The target is uL18, a protein of the large ribosomal subunit. Its binding site here is a face of β-strands bordered by loops and part of a helix, and the binder is an antibody Fv with a heavy chain (HC) and a light chain (LC).

Target sequence: MKSNDIKKKRRLRRKLSVRKEISGTPDKPRMTVTKSLKHIYAQIIDDEQGKTLAFASTLNKDVAEKVTPKTKKIEKSKLVGAAIAKAAIEKNIKKVAFDRNGYLYHGRIKALADAARENGLEF

Starting design: VH: EVQLVESGGGLVQPGGSLRLSCAASGFIFNVAFMNWVRQAPGKGLEWVGQIKMIFFEYTTHYAESVKGRFTISRDDSKNSLYLQMNSLKTEDTAVYYCARTEFNVPRLMYWGQGTTVTVSS VL: DIVMTQTPLSLSVTPGQPASISCKSSQSLVDDKGKRLLNWVLQKPGQSPQRLIYEVSHRYSGVPDRFSGSGSGTDFTLKISRVEAEDVGVYYCMQSLKLYTFGQGTKLEIK

The predicted pose of the binder on its target:
């Protein structure tokens, strides 16, 4: 089994164990995160309608304006967390079910989540 | 309400080209993945291709039957999806639908009304 | 490529009677979140496709509860408990794990 196959199997196992408890409802939509080497993207989803209710990323203008070449990835994640929380609250969304998307709860994911909570999201 | 309106269909000869458009409203277009799906007369549905949103650098994917001949593009400022069809074959005769998905909701749940492309002599 | 095979390809049903449509995938449709990405789509005569069921068994809002979906392994079933005249059309299963592949369609008609 290749090293990449082992990593993929382990991430899937983690996703399966967490995923069954994180299911959005109309009153508590699902917030999920996706990251790449350069960027982080957060969205709040109505799973039933298949719609993004709010989103934020390091590519959004209001986030990108606050980023410099010296801004660390953790700091970018905090900016996205604040942005997604503000976007959600503007749409009267205060409670979300946080979906880590199989990522461990530390580093950039934790930074985003903490900032979202500090800016008014409950989860 | 989500609305997807295709246009640009018509009659074209084999070897010709045609450009389809899809105008979108009622959702946040720039975070959606957009798809083309077609249906030949009396036949089933066939997925044609997808274009992702800017976070994924607008990466495109195509069915083998159209790869190298069709090009999907989008203009987020105009909420518009495009399909450039080159080197058309009679087998490309179909109703073409645009359809929307979200990255984290991988379902073709919103469909347009379709535009008809006829490729014949 | 994931192949989706539907049976039957045509079905004629007396109003009020049940209908059942089978769909088989050539491989597992379980994603990295543990979800089974099998969908059902209905195309009524002269209309564009419309959503019916996602994740095997979840009805979209506005879909009557006489529609139900189930599945085990790579075998999936759409059932209509009591067919009505408005249910006529072509039913497609669709996998959404690796892009999209449709079954051949099952045409439902009323006797």
């Amino acid at each position: 089994m290749k090293s990449n196959d082992i990593k993929k199997k382990r991430r899937l196992r983690r996703k399966l164990s967490v995923r069954k408890e994180i299911s959005g409802t109309p009153d508590k939509p699902r917030m999920t995160v996706t990251k790449s080497l350069k960027h982080i993207y957060a969205q709040i989803i109505d799973d039933e309608q298949g719609k993004t209710l709010a989103f934020a990323s390091t590519l959004n203008k209001d986030v990108a304006e606050k980023v410099t070449p010296k801004t660390k990835k953790i700091e970018k994640s905090k900016l996205v967390g604040a942005a997604i929380a503000k976007a959600a609250i503007e749409k009267n969304i205060k409670k979300v079910a946080f979906d880590r998307n199989g990522y461990l709860y530390h580093g950039r994911i934790k930074a985003l989540a903490d900032a979202a909570r500090e800016n008014g999201l409950e989860f | 309400e989500v609305q997807l309106v295709e246009s640009g269909g018509g009659l074209v000869q084999p070897g010709g080209s045609l450009r389809l458009s899809c105008a979108a409203s009622g959702f946040i277009f720039n975070v959606a993945f957009m798809n083309w799906v077609r249906q030949a007369p009396g036949k089933g549905l066939e997925w044609v291709g997808q274009i992702k949103m800017i976070f994924f650098e607008y990466t495109t994917h195509y069915a083998e039957s159209v790869k190298g001949r069709f090009t999907i593009s989008r203009d987020d400022s105009k909420n518009s999806l495009y399909l450039q069809m080159n080197s058309l074959k009679t087998e490309d005769t179909a109703v073409y639908y645009c359809a929307r998905t979200e990255f984290n909701v991988p379902r073709l749940m919103y469909w347009g009304q379709g535009t008809t492309v006829t490729v014949s002599s | 490529d994931i192949v989706m095979t539907q049976t039957p390809l045509s079905l004629s049903v007396t109003p009020g009677q049940p209908a059942s449509i089978s769909c088989k995938s050539s491989q597992s449709l379980v994603d990295d979140k543990g979800k089974r990405l099998l969908n059902w789509v209905l195309q009524k005569p002269g209309q564009s496709p419309q959503r019916l069921i996602y994740e095997v068994s979840h009805r979209y809002s506005g879909v009557p509860d006489r529609f139900s979906g189930s599945g085990s392994g790579t075998d999936f079933t759409l059932k209509i408990s009591r067919v009505e005249a408005e249910d006529v059309g072509v039913y497609y299963c669709m996998q959404s794990l690796k892009l999209y592949t449709f079954g051949q369609g099952t045409k439902l008609e009323i006797k």

All structures are computed, and each binding change reflects how a predictive model rates the variant's interface, with nothing measured. Numbering is sequential along each chain. Binder residues carry HC or LC, and all others belong to the target.

At the start, CDR-H3 lies across the strands around Gln43, Ile45 and Gly50. CDR-H2 rests on the patch around Tyr41, CDR-H1 meets the target's Phe55, and CDR-L1 reaches Lys15.

Round 1 tests LC S61I, which is predicted to bind about as well as the start. LC Ser61, in CDR-L2, has no lasting contact with the target, whereas isoleucine leans against Gln49. Setting a hydrophobic group beside this polar loop residue apparently adds little, and the serine stays.

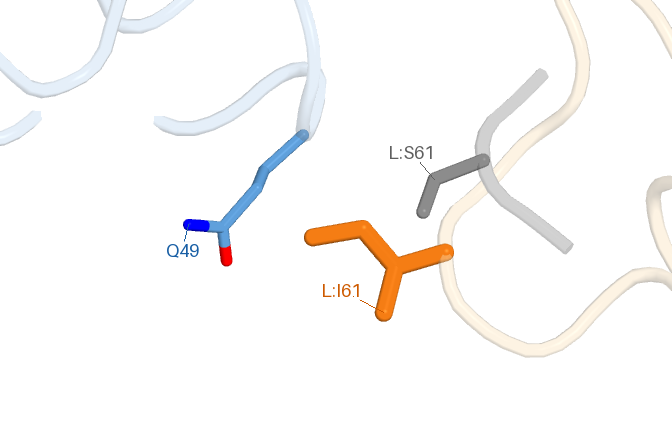
LC S61I beside Gln49, with the old side chain in gray, the new one in orange and the target in blue. The close-ups each come from a single predicted structure, whose polar contacts are dashed; only those that persist from model to model count as bonds in the text.

Upon HC F103P in round 2, the complex is predicted to form more readily. The CDR-H3 phenylalanine packs against Thr34, while proline trades that contact for a backbone hydrogen bond to Gln43. Next door, HC Asn104 gains hydrogen bonds to Thr34 and Asn101, and HC Arg107 gains a salt bridge to Asp47, although some packing elsewhere is lost. Proline restricts the backbone, so it may hold the loop in a shape that suits these polar partners. This variant becomes the best design so far.

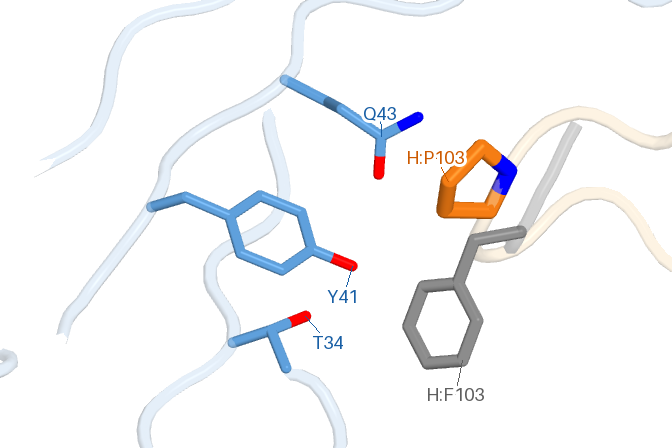
HC F103P with Thr34, Tyr41 and Gln43.

Round 3 brings HC M109T, and predicted binding goes up. Both side chains at this CDR-H3 position sit against Gly50. With threonine, HC Tyr110 hydrogen-bonds to the backbone of Gln49 and HC Glu102 recovers its packing against Lys51. Glycine allows a close approach, which the shorter side chain may exploit. The substitution is carried forward.

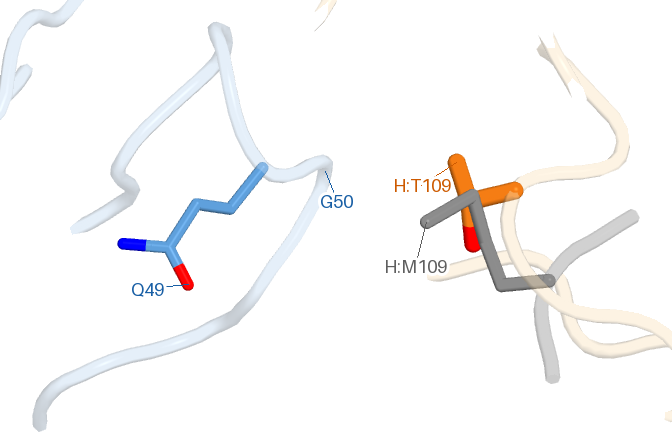
HC M109T with Gln49 and Gly50.

Relative to the best design so far, HC N30Y in round 4 is expected to bind about the same. The CDR-H1 asparagine makes no consistent contact, and tyrosine only grazes the target's Phe55 and Asn60. The ring probably buries too little surface to matter, and it is not kept.

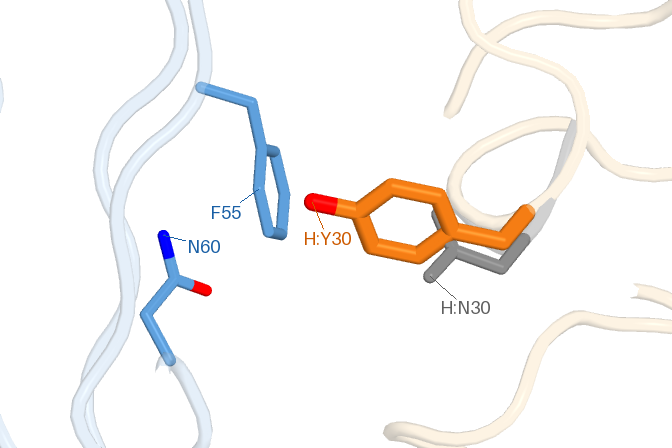
HC N30Y with the target's Phe55 and Asn60.

With HC F55L in round 5, the modelled complex forms about as readily. This CDR-H2 phenylalanine lies against His39, Ile40, Tyr41, Ser57 and Leu59. Leucine gives up Ile40 but reaches the target's Phe55, while HC Met53 loses touch with Tyr41. Another sizeable hydrophobic residue can evidently cover much of this patch, but with no advantage, so phenylalanine remains.

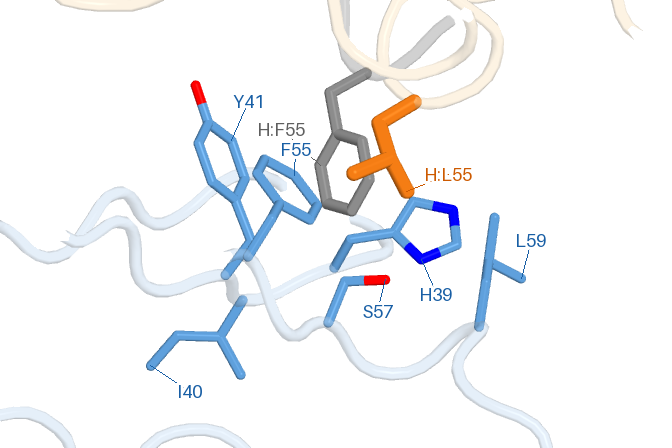
HC F55L with the target's His39, Ile40, Tyr41, Phe55, Ser57 and Leu59.

Round 6 tries HC T109Y, and computed binding falls steeply. Tyrosine keeps threonine's packing against Gly50 and adds a hydrogen bond to its backbone, so the contacts alone do not explain the loss. Since threonine outperforms both methionine and tyrosine, a reasonable inference is that the position favors a small residue. Threonine is retained.

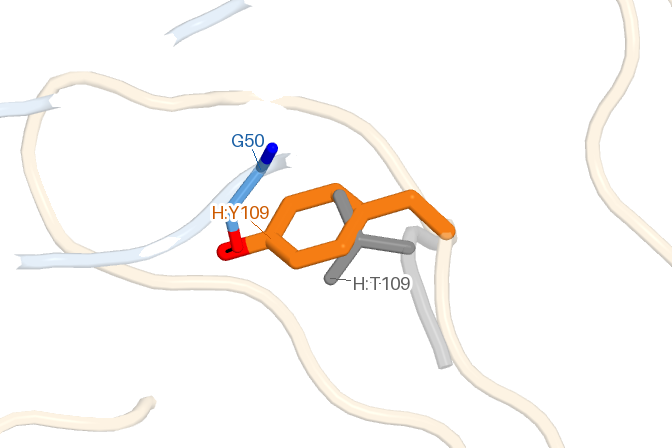
HC T109Y with Gly50.

Compared with the best design so far, HC I54E in round 7 is predicted to bind better. Both residues at this CDR-H2 position touch Leu59, and glutamate forms no salt bridge. The gains appear elsewhere, as HC Phe55 reaches Thr34 and HC Glu102 hydrogen-bonds to the backbone of Thr52. Glutamate may keep the packing through its methylene groups while offering a charged tip to solvent, letting the loop settle differently. The substitution is kept.

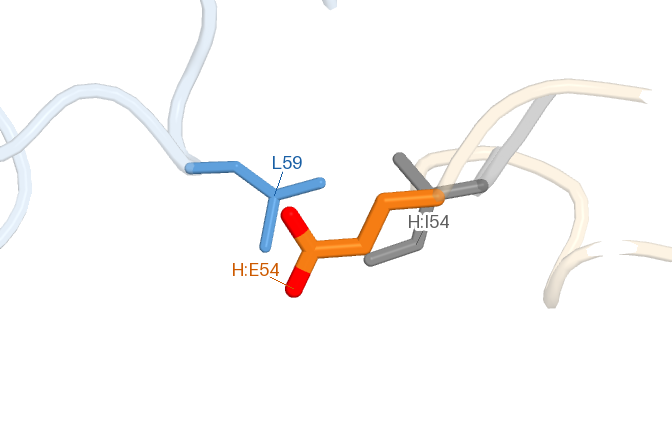
HC I54E with Leu59.

After LC E55D in round 8, the complex is expected to form about as readily as before. This CDR-L2 glutamate lies near the similarly charged Glu21. Aspartate is shorter but still places a negative charge close by, so any repulsion presumably persists. Glutamate stays.

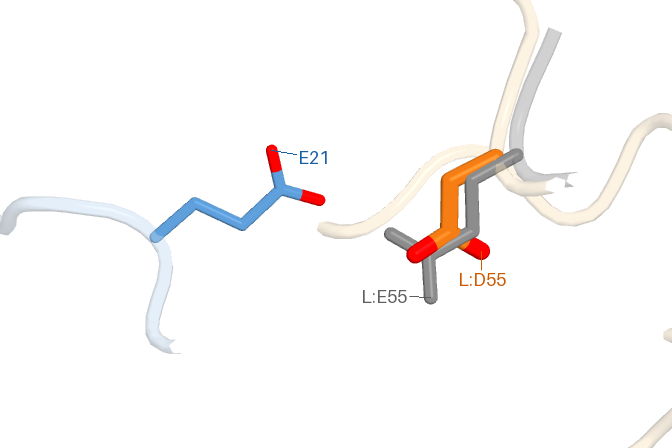
LC E55D with Glu21.

For HC N104H in round 9, predicted binding goes down. The CDR-H3 asparagine hydrogen-bonds to Thr34, Gln43 and Asn101. Histidine preserves the bond to Thr34, the backbone bond to Arg30 and the packing against Thr32, but exchanges Gln43 and Asn101 for Tyr41. LC contacts with Ile22, Asp47 and Asn101 are also lost. The compact amide seems to match this polar cluster better than a ring does, and it is retained.

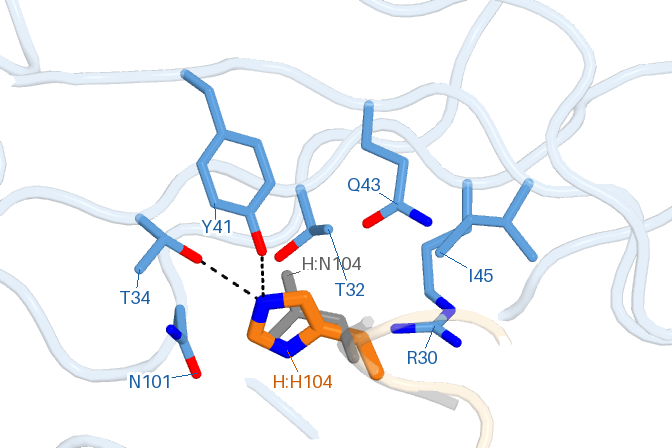
HC N104H with Arg30, Thr32, Thr34, Tyr41, Gln43 and Asn101.

Against the best design so far, LC H58K in round 10 is predicted to bind much the same. Histidine, in CDR-L2, only brushes Glu21, whereas lysine forms a salt bridge with it. Such a pair may gain little once the costs of shedding water and ordering a flexible side chain are paid. The substitution is set aside.

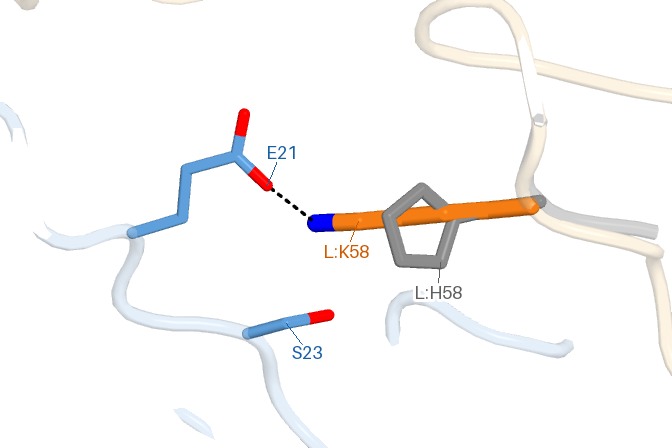
LC H58K with Glu21 and Ser23.

Upon HC V105Y in round 11, the modelled complex forms far less readily. The CDR-H3 valine makes a simple hydrophobic contact with Ile45. Tyrosine keeps it and also packs against and hydrogen-bonds to Arg30, but CDR-L1 loses contacts with Ile22 and Asn101. The large ring may crowd the space where the two chains meet the target. Valine stays.

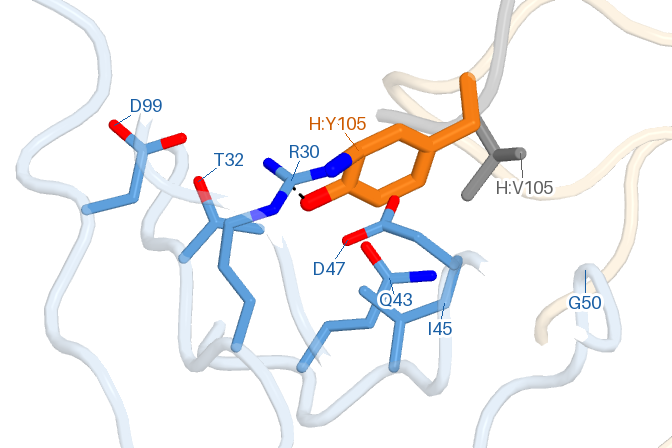
HC V105Y among target residues including Arg30, Gln43, Ile45 and Asp47.

Round 12 puts HC V105Q at the same position, and predicted binding again drops sharply. Glutamine still touches Ile45, and it adds packing against Gly50 and a hydrogen bond to Asp47. The contacts show no obvious defect, but both replacements are longer and more polar than valine, which suggests a need for a compact nonpolar group against Ile45. Valine is again retained.

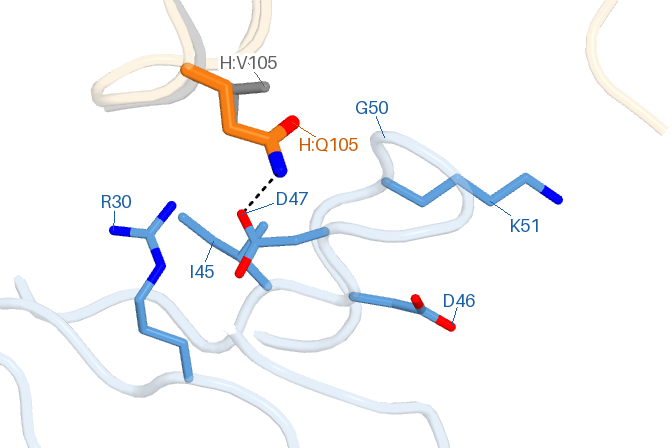
HC V105Q among target residues including Ile45, Asp47 and Gly50.

Relative to the best design so far, LC K35L in round 13 is expected to bind about equally well. The CDR-L1 lysine hydrogen-bonds to the backbone of Ile22 but sits near the positive Arg30. Leucine does neither and merely skims Glu21, while LC Lys33 loses its salt bridge to Asp99. Relief of repulsion may offset the lost bonds, and the lysine remains.

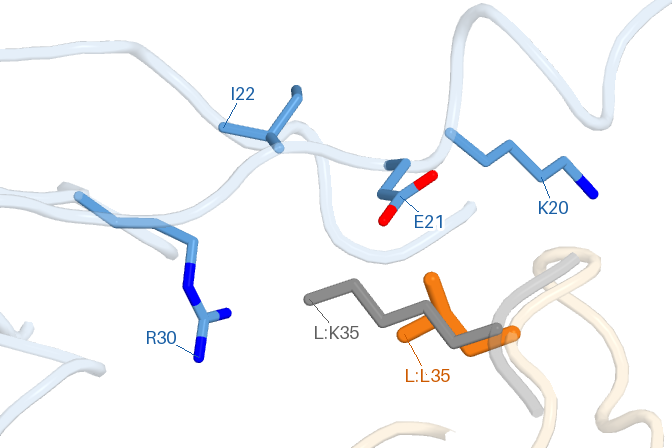
LC K35L with Lys20, Glu21, Ile22 and Arg30.

With HC F56I in round 14, the complex is predicted to form less readily. This CDR-H2 phenylalanine rests against Tyr41, whereas isoleucine finds no stable partner. The neighboring HC Phe55 gains Ser57 but loses the target's Thr34 and Lys35. The ring therefore seems both to cover Tyr41 and to help position its neighbor, and it is kept.

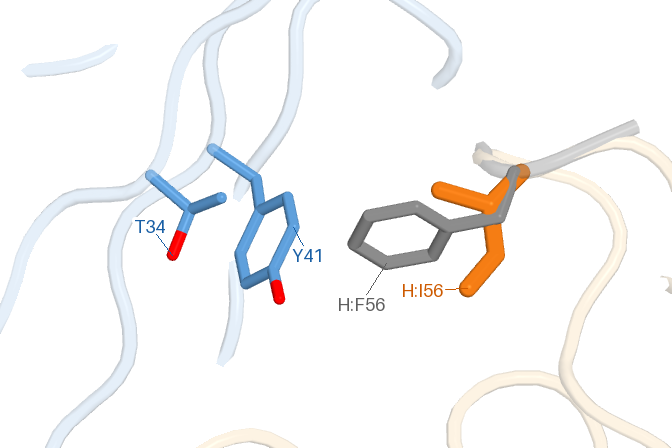
HC F56I with Thr34 and Tyr41.

Round 15 tests HC F55I, and computed binding declines. By now the phenylalanine spans the target's Thr34, Lys35, Ser36, His39, Ile40, Tyr41 and Leu59. Isoleucine holds only His39, Tyr41 and Leu59, and HC Met53 parts from Tyr41. Leucine is tolerated in round 5, before HC I54E, so the difference may lie in isoleucine's β-branched shape or in the changed surroundings. Phenylalanine stays.

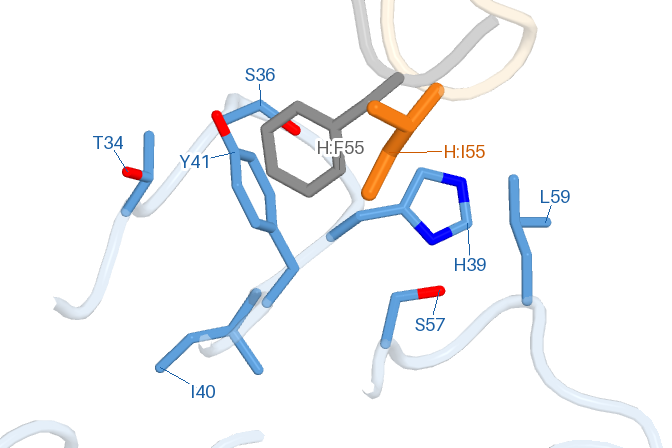
HC F55I with Thr34, Ser36, His39, Ile40, Tyr41, Ser57 and Leu59.

Compared with the best design so far, HC F55R in round 16 is predicted to bind far worse. The antibody adopts a different pose, in which arginine is away from the Tyr41 patch and only glances off Leu12 and Lys15. A charged side chain is probably a poor replacement for broad nonpolar packing, and the substitution is discarded.

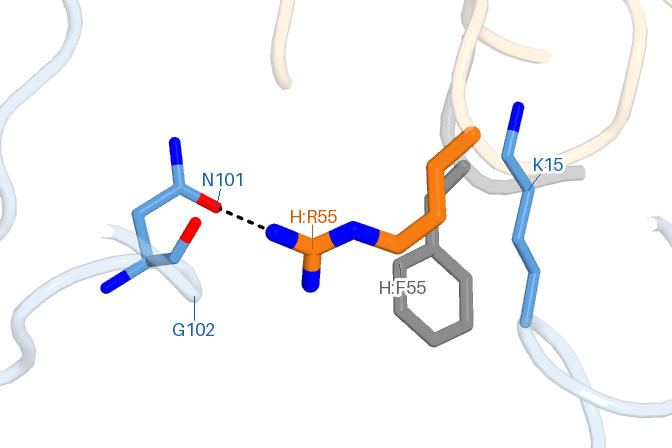
HC F55R with Lys15, Asn101 and Gly102, the old binder superimposed on the new pose.

The best design overall is HC I54E/F103P/M109T, with the LC unchanged. It is predicted to bind far better than the start, and its interface is modelled with confidence.

Final design: VH: EVQLVESGGGLVQPGGSLRLSCAASGFIFNVAFMNWVRQAPGKGLEWVGQIKMEFFEYTTHYAESVKGRFTISRDDSKNSLYLQMNSLKTEDTAVYYCARTEPNVPRLTYWGQGTTVTVSS VL: DIVMTQTPLSLSVTPGQPASISCKSSQSLVDDKGKRLLNWVLQKPGQSPQRLIYEVSHRYSGVPDRFSGSGSGTDFTLKISRVEAEDVGVYYCMQSLKLYTFGQGTKLEIK

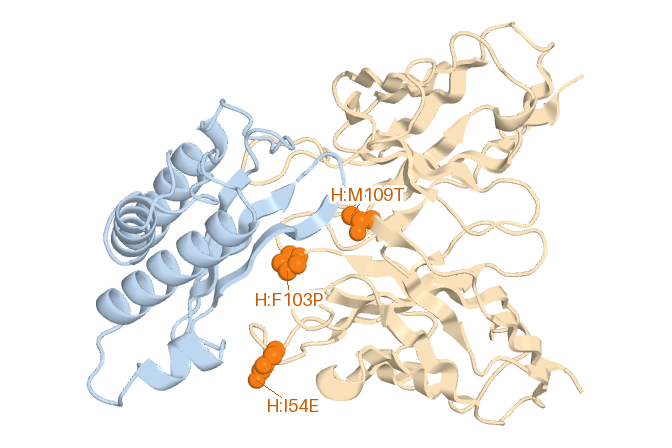
The whole final complex, with the target in pale blue, the binder in pale orange and the side chains of HC I54E/F103P/M109T as orange spheres.

Against this target, the predictions favor an interface carried by CDR-H2 and CDR-H3. The Tyr41 patch calls for broad hydrophobic side chains, supplied by HC Phe55 and HC Phe56, with glutamate preferred to isoleucine beside them at HC position 54. CDR-H3 does best with compact residues: HC Pro103 against Gln43, the amide of HC Asn104 among Thr34, Gln43 and Asn101, nonpolar HC Val105 on Ile45, and small HC Thr109 over Gly50.

The predictions argue against larger residues at HC positions 104, 105 and 109, even when they add hydrogen bonds, against isoleucine in place of either CDR-H2 phenylalanine, and strongly against arginine at HC position 55. The substitutions tried in CDR-H1 and the LC make little predicted difference, so a close fit in the two central loops deserves priority over extra contacts around them.